The surface that this nanobody covers on its target, a DUF3783 domain-containing protein from Candidatus Epulonipiscium sp., consists mainly of a helix bearing both charged and nonpolar side chains and a neighboring loop rich in proline. All structures and binding outcomes described here are computed, and none has been measured.

The target sequence is: MTFQKVDPMNNRPSEDPKVLLIYGYTNGELDSLISFLNMHNHEYILVSSEQTGLTLEELITQKSVQQDPVPIPLQRTIVISGYSQQELHMFLQNLKTLNVHRPIMATVTPTSKKWAFGNLVKELMLEHAQMSKQHPSLKKNN

The starting nanobody is: QVQLQESGGGLVQAGGSLRLSCAASGSVSPLSMMGWYRQAPGKQREFVAISQVGRTVYAGSVKGRFTISRDNAKNTVYLQMNSLEPEDTAVYYCNVFQRGKNYWGQGTQVTVSA

Backbone model:
């Protein structure tokens, strides 16, 4: 008996690889998140403080590039690459069951993939704190 | 256009205190992120503290010792640095982030002697 799985590639919003960029979780909270991601077969990249100067595209494609970091605080952040809307919805629903602090989140777009990771995190922090909506054409909440 | 000028750096013995100031001129939004960063010789510039509407955030290494405050009327951000340690020795830079852009000051030297 063969189980048919919906092909998530059919619903991807872009050509980008299917992967999660994870930043700002530490210690036991990070361990819990990683166990959850492994259990649900999500691919992920842990972004270090030394990598915040790399663009989303460079991180997603794992390019070996020398770039000074954009210094940022430890801010819980998940950047989502290559997920279909159905996959994103399921991920967000499953994530709600995990006892971790809520991240700020964004999806990769043709515009955002050119941003240095640290600058994107700063912009997301401003959006979270501000009433105004001066943000590049990033995907909204589903 | 934003221009930033830091002041208040200097030489201090371990355990001492300093207060840094950063005056911003030009068009600075009260909703911007203003903060402090530092760079020790031979190291990458690192985050120290930020102030934005409704929150302040500190690097773990300075939490409890440093306090950021912001005066929007004067477009000025301050960093009160207490219980200084030699590892706090660095050039301290003021930063404003707004509309996707970083604006940096020239930096002020802080040196903490044993």
């Amino acid at each position: 008996m063969t189980f048919q799985k919906v092909d998530p590639m059919n619903n991807r919003p872009s050509e980008d690889p299917k992967v999660l960029l994870i930043y700002g979780y530490t210690n036991g909270e990070l361990d819990s998140l990683i166990s959850f991601l492994n259990m649900h077969n999500h691919e992920y990249i842990l972004v270090s403080s030394e990598q915040t100067g790399l663009t989303l595209e460079e991180l997603i494609t794992q390019k070996s590039v020398q770039q000074d970091p954009v210094p940022i605080p430890l801010q819980r952040t998940i950047v989502i690459s290559g997920y279909s809307q159905q996959e994103l919805h399921m991920f967000l629903q499953n994530l709600k069951t995990l006892n971790v602090h809520r991240p700020i989140m964004a999806t990769v777009t043709p515009t955002s993939k050119k941003w240095a990771f640290g600058n994107l995190v700063k912009e997301l922090m401003l959006e979270h704190a501000q009433m105004s909506k001066q943000h590049p054409s990033l995907k909204k909440n589903n | 256009q934003v221009q930033l000028q830091e002041s208040g750096g200097g030489l201090v013995q371990a355990g001492g205190s300093l207060r840094l100031s950063c005056a911003a001129s030009g068009s600075v939004s009260p909703l911007s992120m203003m903060g402090w960063y530092r760079q020790a010789p031979g190291k990458q510039r690192e985050f120290v503290a930020i102030s934005q509407v409704g929150r302040t955030v500190y690097a773990g290494s300075v939490k409890g010792r440093f306090t950021i405050s912001r005066d929007n009327a004067k477009n000025t951000v301050y960093l009160q640095m207490n219980s200084l340690e030699p590892e706090d020795t660095a050039v301290y830079y003021c930063n404003v982030f707004q509309r996707g852009k970083n604006y940096w000051g020239q930096g002020t030297q802080v040196t903490v002697s044993a």

Residues are numbered sequentially along each chain, not by an antibody scheme. At the outset, the binder's framework residues Y37, Q44, R45 and F47, with V57 of CDR2, lie against the target loop from P69 to P73. The binder's L31 and M33 in CDR1, Q52 in CDR2, and F97 and N102 in CDR3 meet the helix. Each mutant is made from, and compared with, the best binder so far, called the template.

In silico, the affinity of L31N+F97Y+N102E declines relative to the starting template. There, L31 rests on target Q130, F97 lies across target N119, K122, E123 and L126, and N102 hydrogen-bonds to target N119 and K122. The mutant makes all three sites more polar, but it cannot be placed reliably, and no single substitution can be blamed.

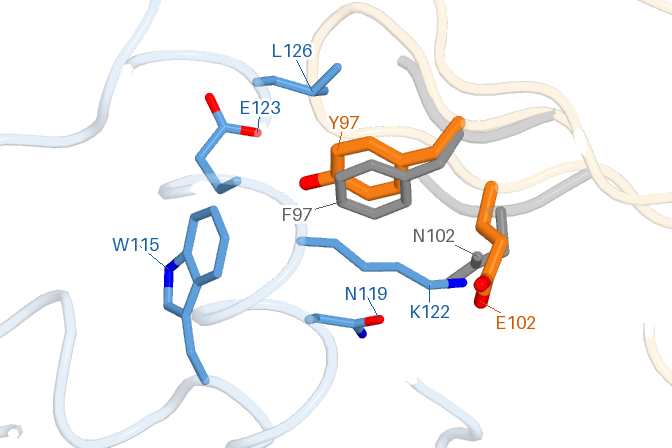
F97Y and N102E are laid onto the template's pose near target N119, K122 and E123, with old side chains gray, new ones orange and target residues blue. In every panel, a dashed line is a polar contact in that particular model; the text goes by what most predictions agree on, which may be fewer bonds.

The N102Q mutant should bind less tightly than the template. Glutamine keeps the amide that bonds to target N119 and K122 but carries it one methylene farther out. No dependable pose emerges, although the loss suggests that reach matters here as well as chemistry.

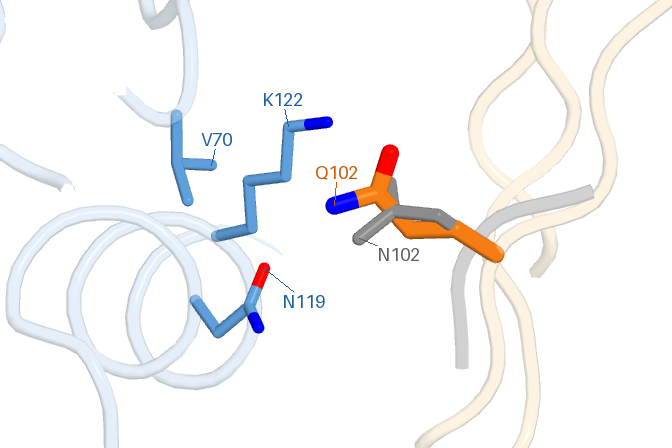
N102Q is laid onto the template's pose beside target V70, N119 and K122.

Q52D+G100I+K101R is likely a setback. In the template, Q52 hydrogen-bonds to the backbone of target M125, G100 grazes target W115 and E123, and K101 has no lasting contact. Aspartate cannot donate a hydrogen bond as glutamine can, and its charge may sit poorly beside nonpolar residues, but the mutant's placement is too uncertain to confirm this.

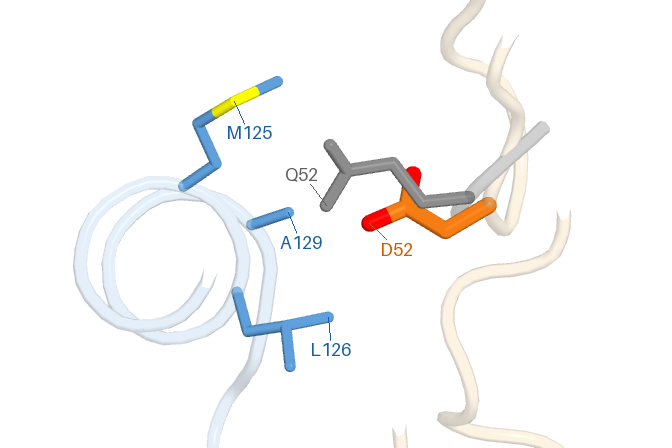
Q52D is superimposed on the template's pose near target M125, L126 and A129.

The mutant I50R+G100E+N102T is classed by prediction as affinity-reducing. Its geometry is unresolved, and each substitution offers a possible cause. Arginine brings bulk and charge where I50 skims target P73 and M125, glutamate could repel target E123, and threonine removes the amide that bonds to target N119 and K122.

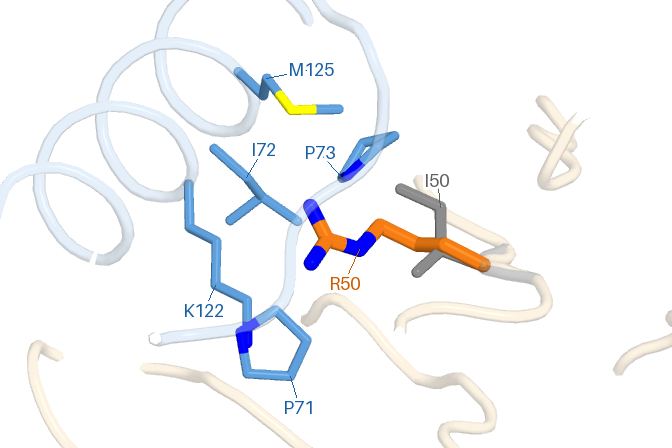
I50R is laid onto the template's pose among target P71, I72, P73, K122 and M125.

The binder bearing V57Y+F97L underperforms the template in the calculation and finds no well-defined position. Tyrosine may be too large where V57 meets target P73, while leucine offers less surface than the ring of F97 spreads over the target helix. The two effects cannot be separated.

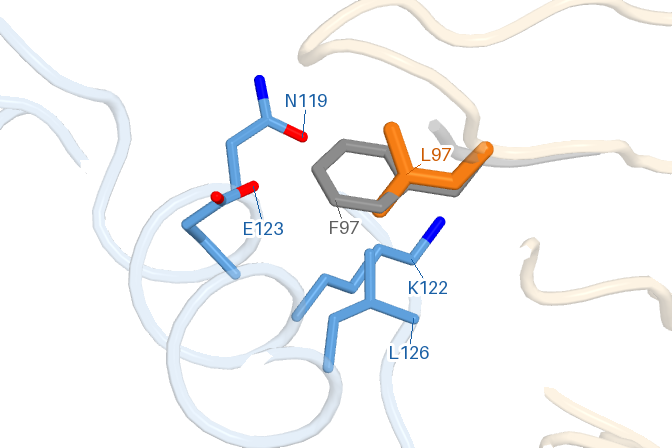
F97L is superimposed on the template's pose against target N119, K122, E123 and L126.

In silico, the affinity of L31D+M33I is on par with that of the template, which is retained. D31 gives up the contact with target Q130, and I33 touches target E123 and L126 where methionine reaches K122, M125 and L126. Elsewhere, binder R55 gains target L126 and binder V57 gains target M125, while binder F47 loses target I72. The exchanges appear to cancel.

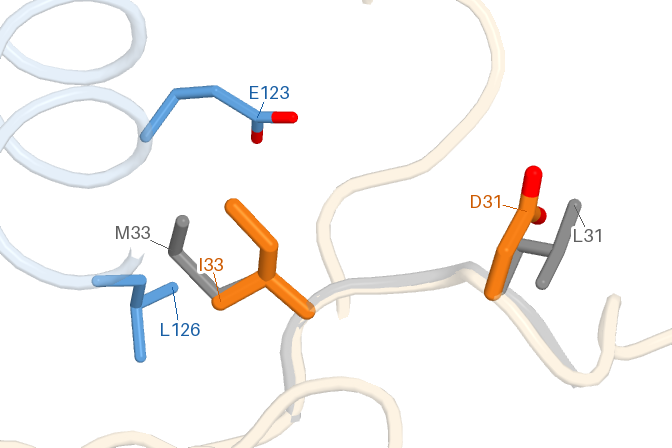
M33I and L31D appear with target E123 and L126, the old binder laid onto the new pose.

The S32T+R55V+F97Y mutant should bind more weakly than the template. S32 only brushes target L126, but valine cannot replace the hydrogen bond from R55 to target Q75, and tyrosine adds a hydroxyl to a ring already set against the helix. Without a trustworthy pose, the cause remains open.

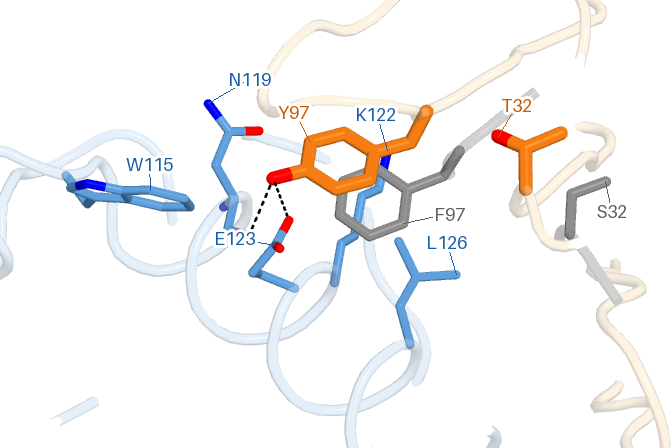
F97Y and S32T are shown with target W115, N119, K122, E123 and L126.

Q52G+G100H is likely an improvement, and it becomes the template. Glycine at 52 forfeits the bond to the backbone of target M125, while histidine at 100 turns a glancing contact into packing against target W115 and E123, with a hydrogen bond to the latter. Binder V53 also reaches target K133. This pair alone does not show which substitution helps.

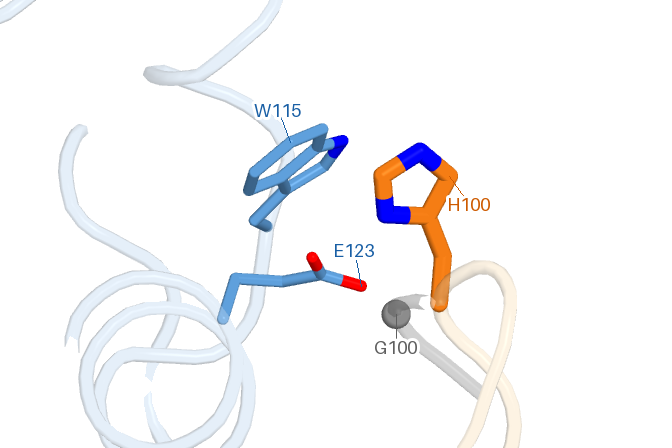
G100H is shown beside target W115 and E123.

The reversion H100G is classed by prediction as affinity-enhancing, leaving a new template that differs from the start only by Q52G. The histidine's contacts vanish, but binder L31 regains target Q130, and binder V53 moves from target K133 to M125 and L126. The earlier gain therefore traces to Q52G, which perhaps lets CDR2 settle differently. In this setting the histidine is a net cost despite its hydrogen bond.

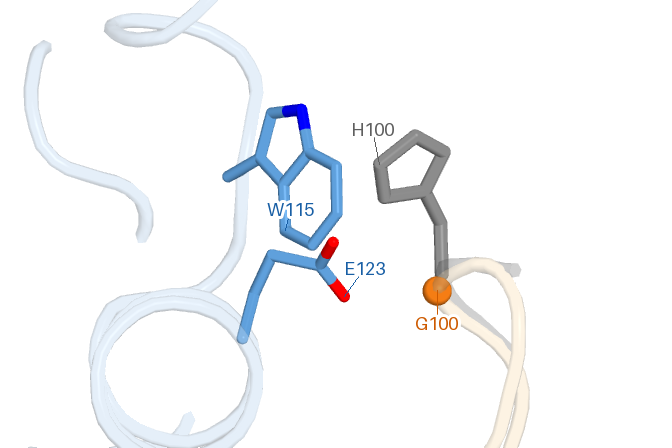
H100G is shown beside target W115 and E123.

The binder bearing M33I+V53G+R55I is predicted to underperform the template by a wide margin, and it has no reliable pose. In the template, M33 and V53 both cover target M125 and L126, and R55 bonds to target Q75. M33I was tolerated in an earlier combination, so suspicion leans toward the CDR2 substitutions, though neither is isolated.

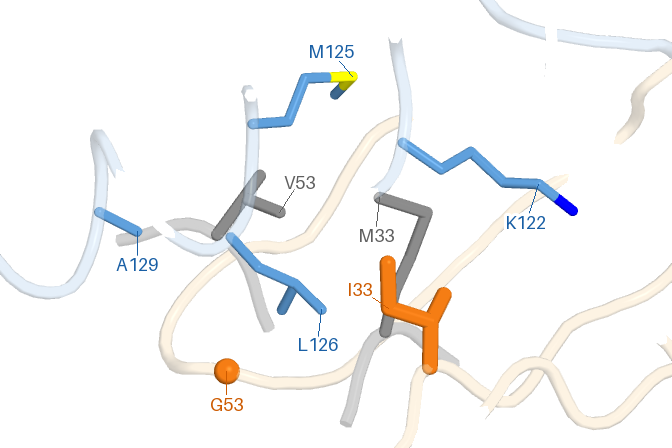
M33I and V53G are shown with target K122, M125, L126 and A129.

In silico, the affinity of F97W+G100H falls below that of the template. Tryptophan trades the phenylalanine's contact with target L126 for one with W115, histidine also leans on target W115, and both new rings hydrogen-bond to target E123. These contacts look favorable and do not readily explain the decline.

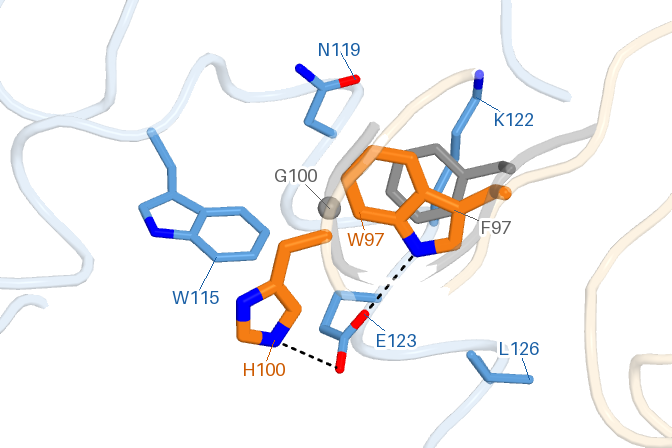
F97W and G100H are shown with target W115, N119, K122, E123 and L126.

The S29D+G52L mutant should bind more tightly than the template, and both substitutions are carried forward. Where glycine scarcely reaches target L126, leucine covers M125, L126 and A129, and binder V53 shifts from this patch to target K133. Position 29 makes no steady contact before or after. A nonpolar side chain on a nonpolar patch is thus the likelier explanation, although leucine is not tested alone.

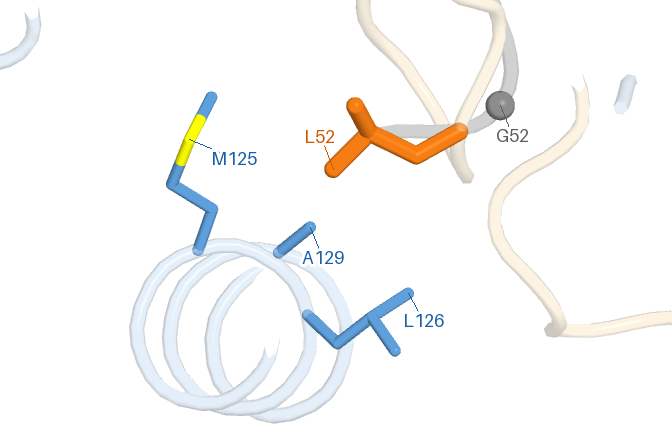
G52L is shown against target M125, L126 and A129.

L31F+G100S+N102Y is likely a severe setback. It enlarges the residue resting on target Q130, removes a flexible glycine near target W115, N119 and E123, and puts a bulky ring in place of the amide bonded to target N119 and K122. No convincing pose results, but the outcome is consistent with the other losses involving binder N102.

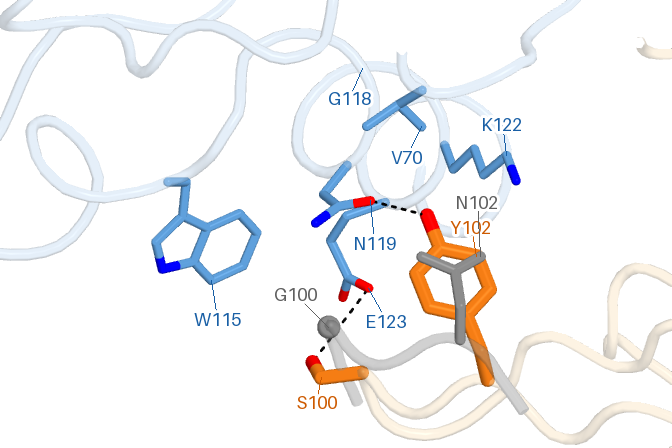
N102Y and G100S are shown with target V70, W115, N119, K122 and E123.

The mutant L52F+G54P+R99L is classed by prediction as affinity-neutral and is not kept. Phenylalanine covers target M125, L126 and A129 as leucine does, proline grazes target A129, and L99 loses the arginine's faint contact with target E123. Binder I50 gains target P73, while contacts with target Q75, Q130 and K133 lapse. The patch under position 52 seems to accept either nonpolar side chain.

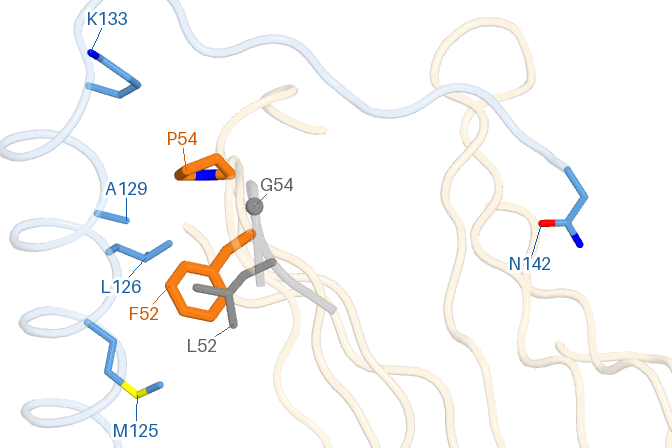
L52F and G54P are shown with target M125, L126, A129 and K133.

The binder bearing G54D+F97W+G100H outperforms the template in the calculation and replaces it. D54 makes a new contact with target A129, while W97 and H100 again pack against target W115 and hydrogen-bond to E123. Target K122 now bonds to binder N95 instead of Y37, and binder M33 loses target L126. The same two rings were unfavorable earlier, so their value apparently depends on D54 or on the intervening S29D+G52L, unless D54 simply outweighs their cost.

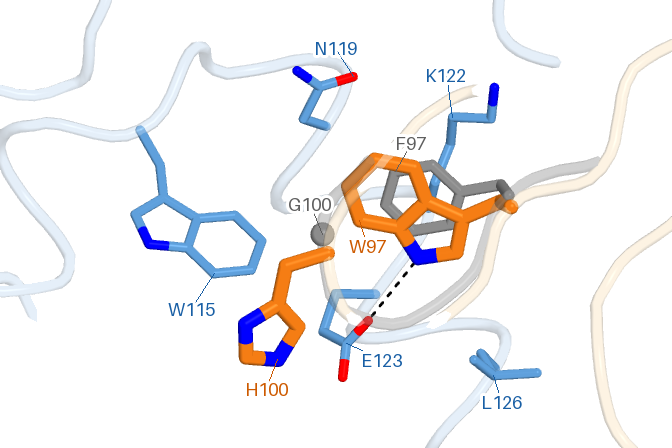
F97W and G100H are drawn beside target W115, N119, K122, E123 and L126.

In silico, the affinity of L31V+I50W drops steeply relative to the template. V31 firms up a marginal contact with target Q130, and W50 presses on target I72, P73, K122 and M125, where isoleucine hardly touches the surface. Binder Y37 and R55 gain contacts too, but D54 leaves target A129 and H100 loses its bond to target E123. The large ring may act as a wedge between loop and helix, disturbing the fit elsewhere.

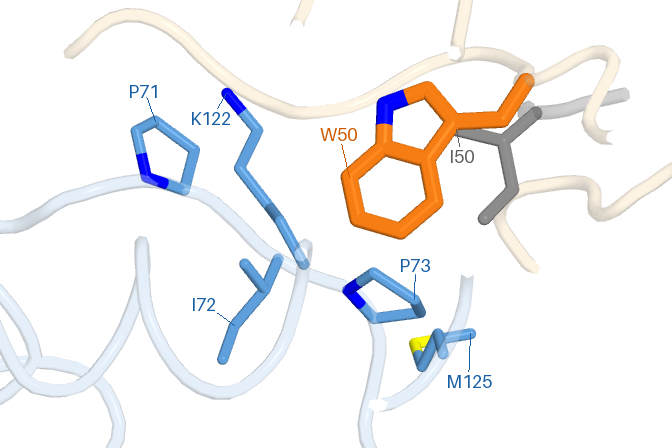
I50W is shown among target P71, I72, P73, K122 and M125.

The V53I+D54I mutant should bind less tightly than the template. I53 keeps the valine's contacts with target A129 and K133 and adds Q130, but I54 meets target S132 instead of A129, and binder L52 also loses target A129. Extra bulk may displace CDR2, and removing a negative charge near target K133 may contribute.

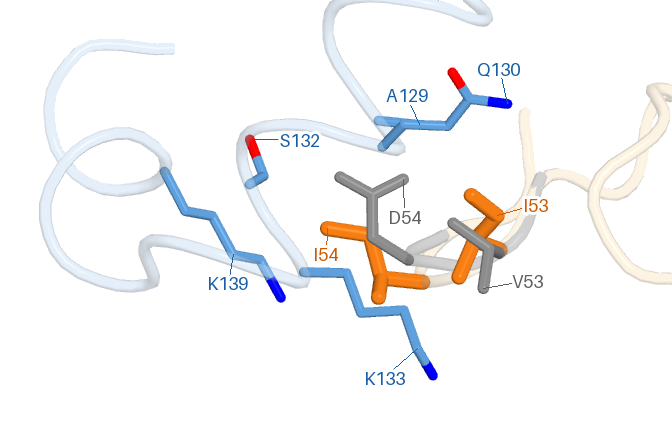
V53I and D54I are shown with target A129, Q130, S132, K133 and K139.

N102Q, made on the present template, is likely a setback. Glutamine keeps the hydrogen bond to target K122 but loses the one to N119, and the bond from binder N95 to target K122 disappears as well. This supports the inference that asparagine has the length needed to bridge both partners.

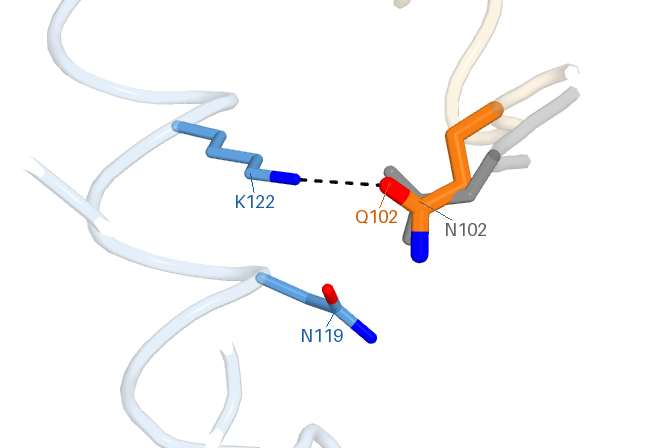
N102Q is shown beside target N119 and K122.

The best design is therefore the template carrying S29D+Q52L+G54D+F97W+G100H relative to the start. It is predicted to bind far better than the starting nanobody, and its interface is modelled with confidence.

Its sequence is: QVQLQESGGGLVQAGGSLRLSCAASGSVDPLSMMGWYRQAPGKQREFVAISLVDRTVYAGSVKGRFTISRDNAKNTVYLQMNSLEPEDTAVYYCNVWQRHKNYWGQGTQVTVSA

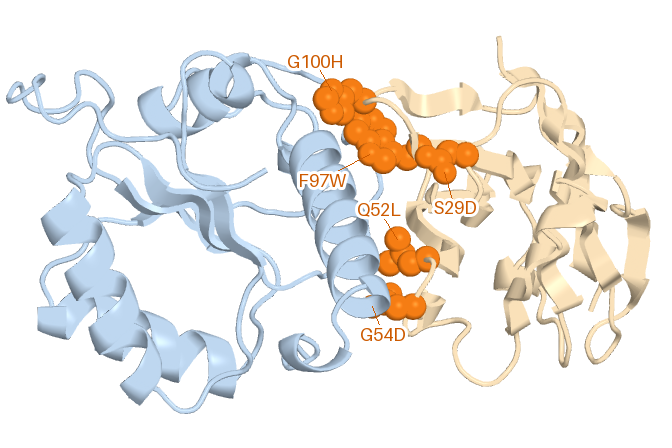
The whole final complex is shown with the target pale blue, the binder pale orange and the side chains that differ from the start as orange spheres.

The predictions favor a binder that matches each part of this surface separately. Target N119 and K122 call for a short amide at binder position 102, supported by N95. Target M125, L126 and A129 suit a nonpolar side chain at binder position 52, leucine or perhaps phenylalanine, followed by the compact V53 and D54. An aromatic ring at binder position 97 covers the helix, and W97 with H100 can engage target W115 and E123, although that pair is favored only in combination with other substitutions. Binder Y37, Q44, R45, F47 and V57 supply packing surface for the proline-rich loop, and binder R55 donates a hydrogen bond to target Q75.

The predictions argue most directly against replacing binder N102. Less certainly, because the evidence comes from combined substitutions, they disfavor bulk at position 50, tyrosine or leucine at 97, isoleucines at 53 and 54, and the loss of V53 or R55. Added contacts alone are a poor guide on this surface, since a mutant can touch more of the target and still be predicted to bind less well.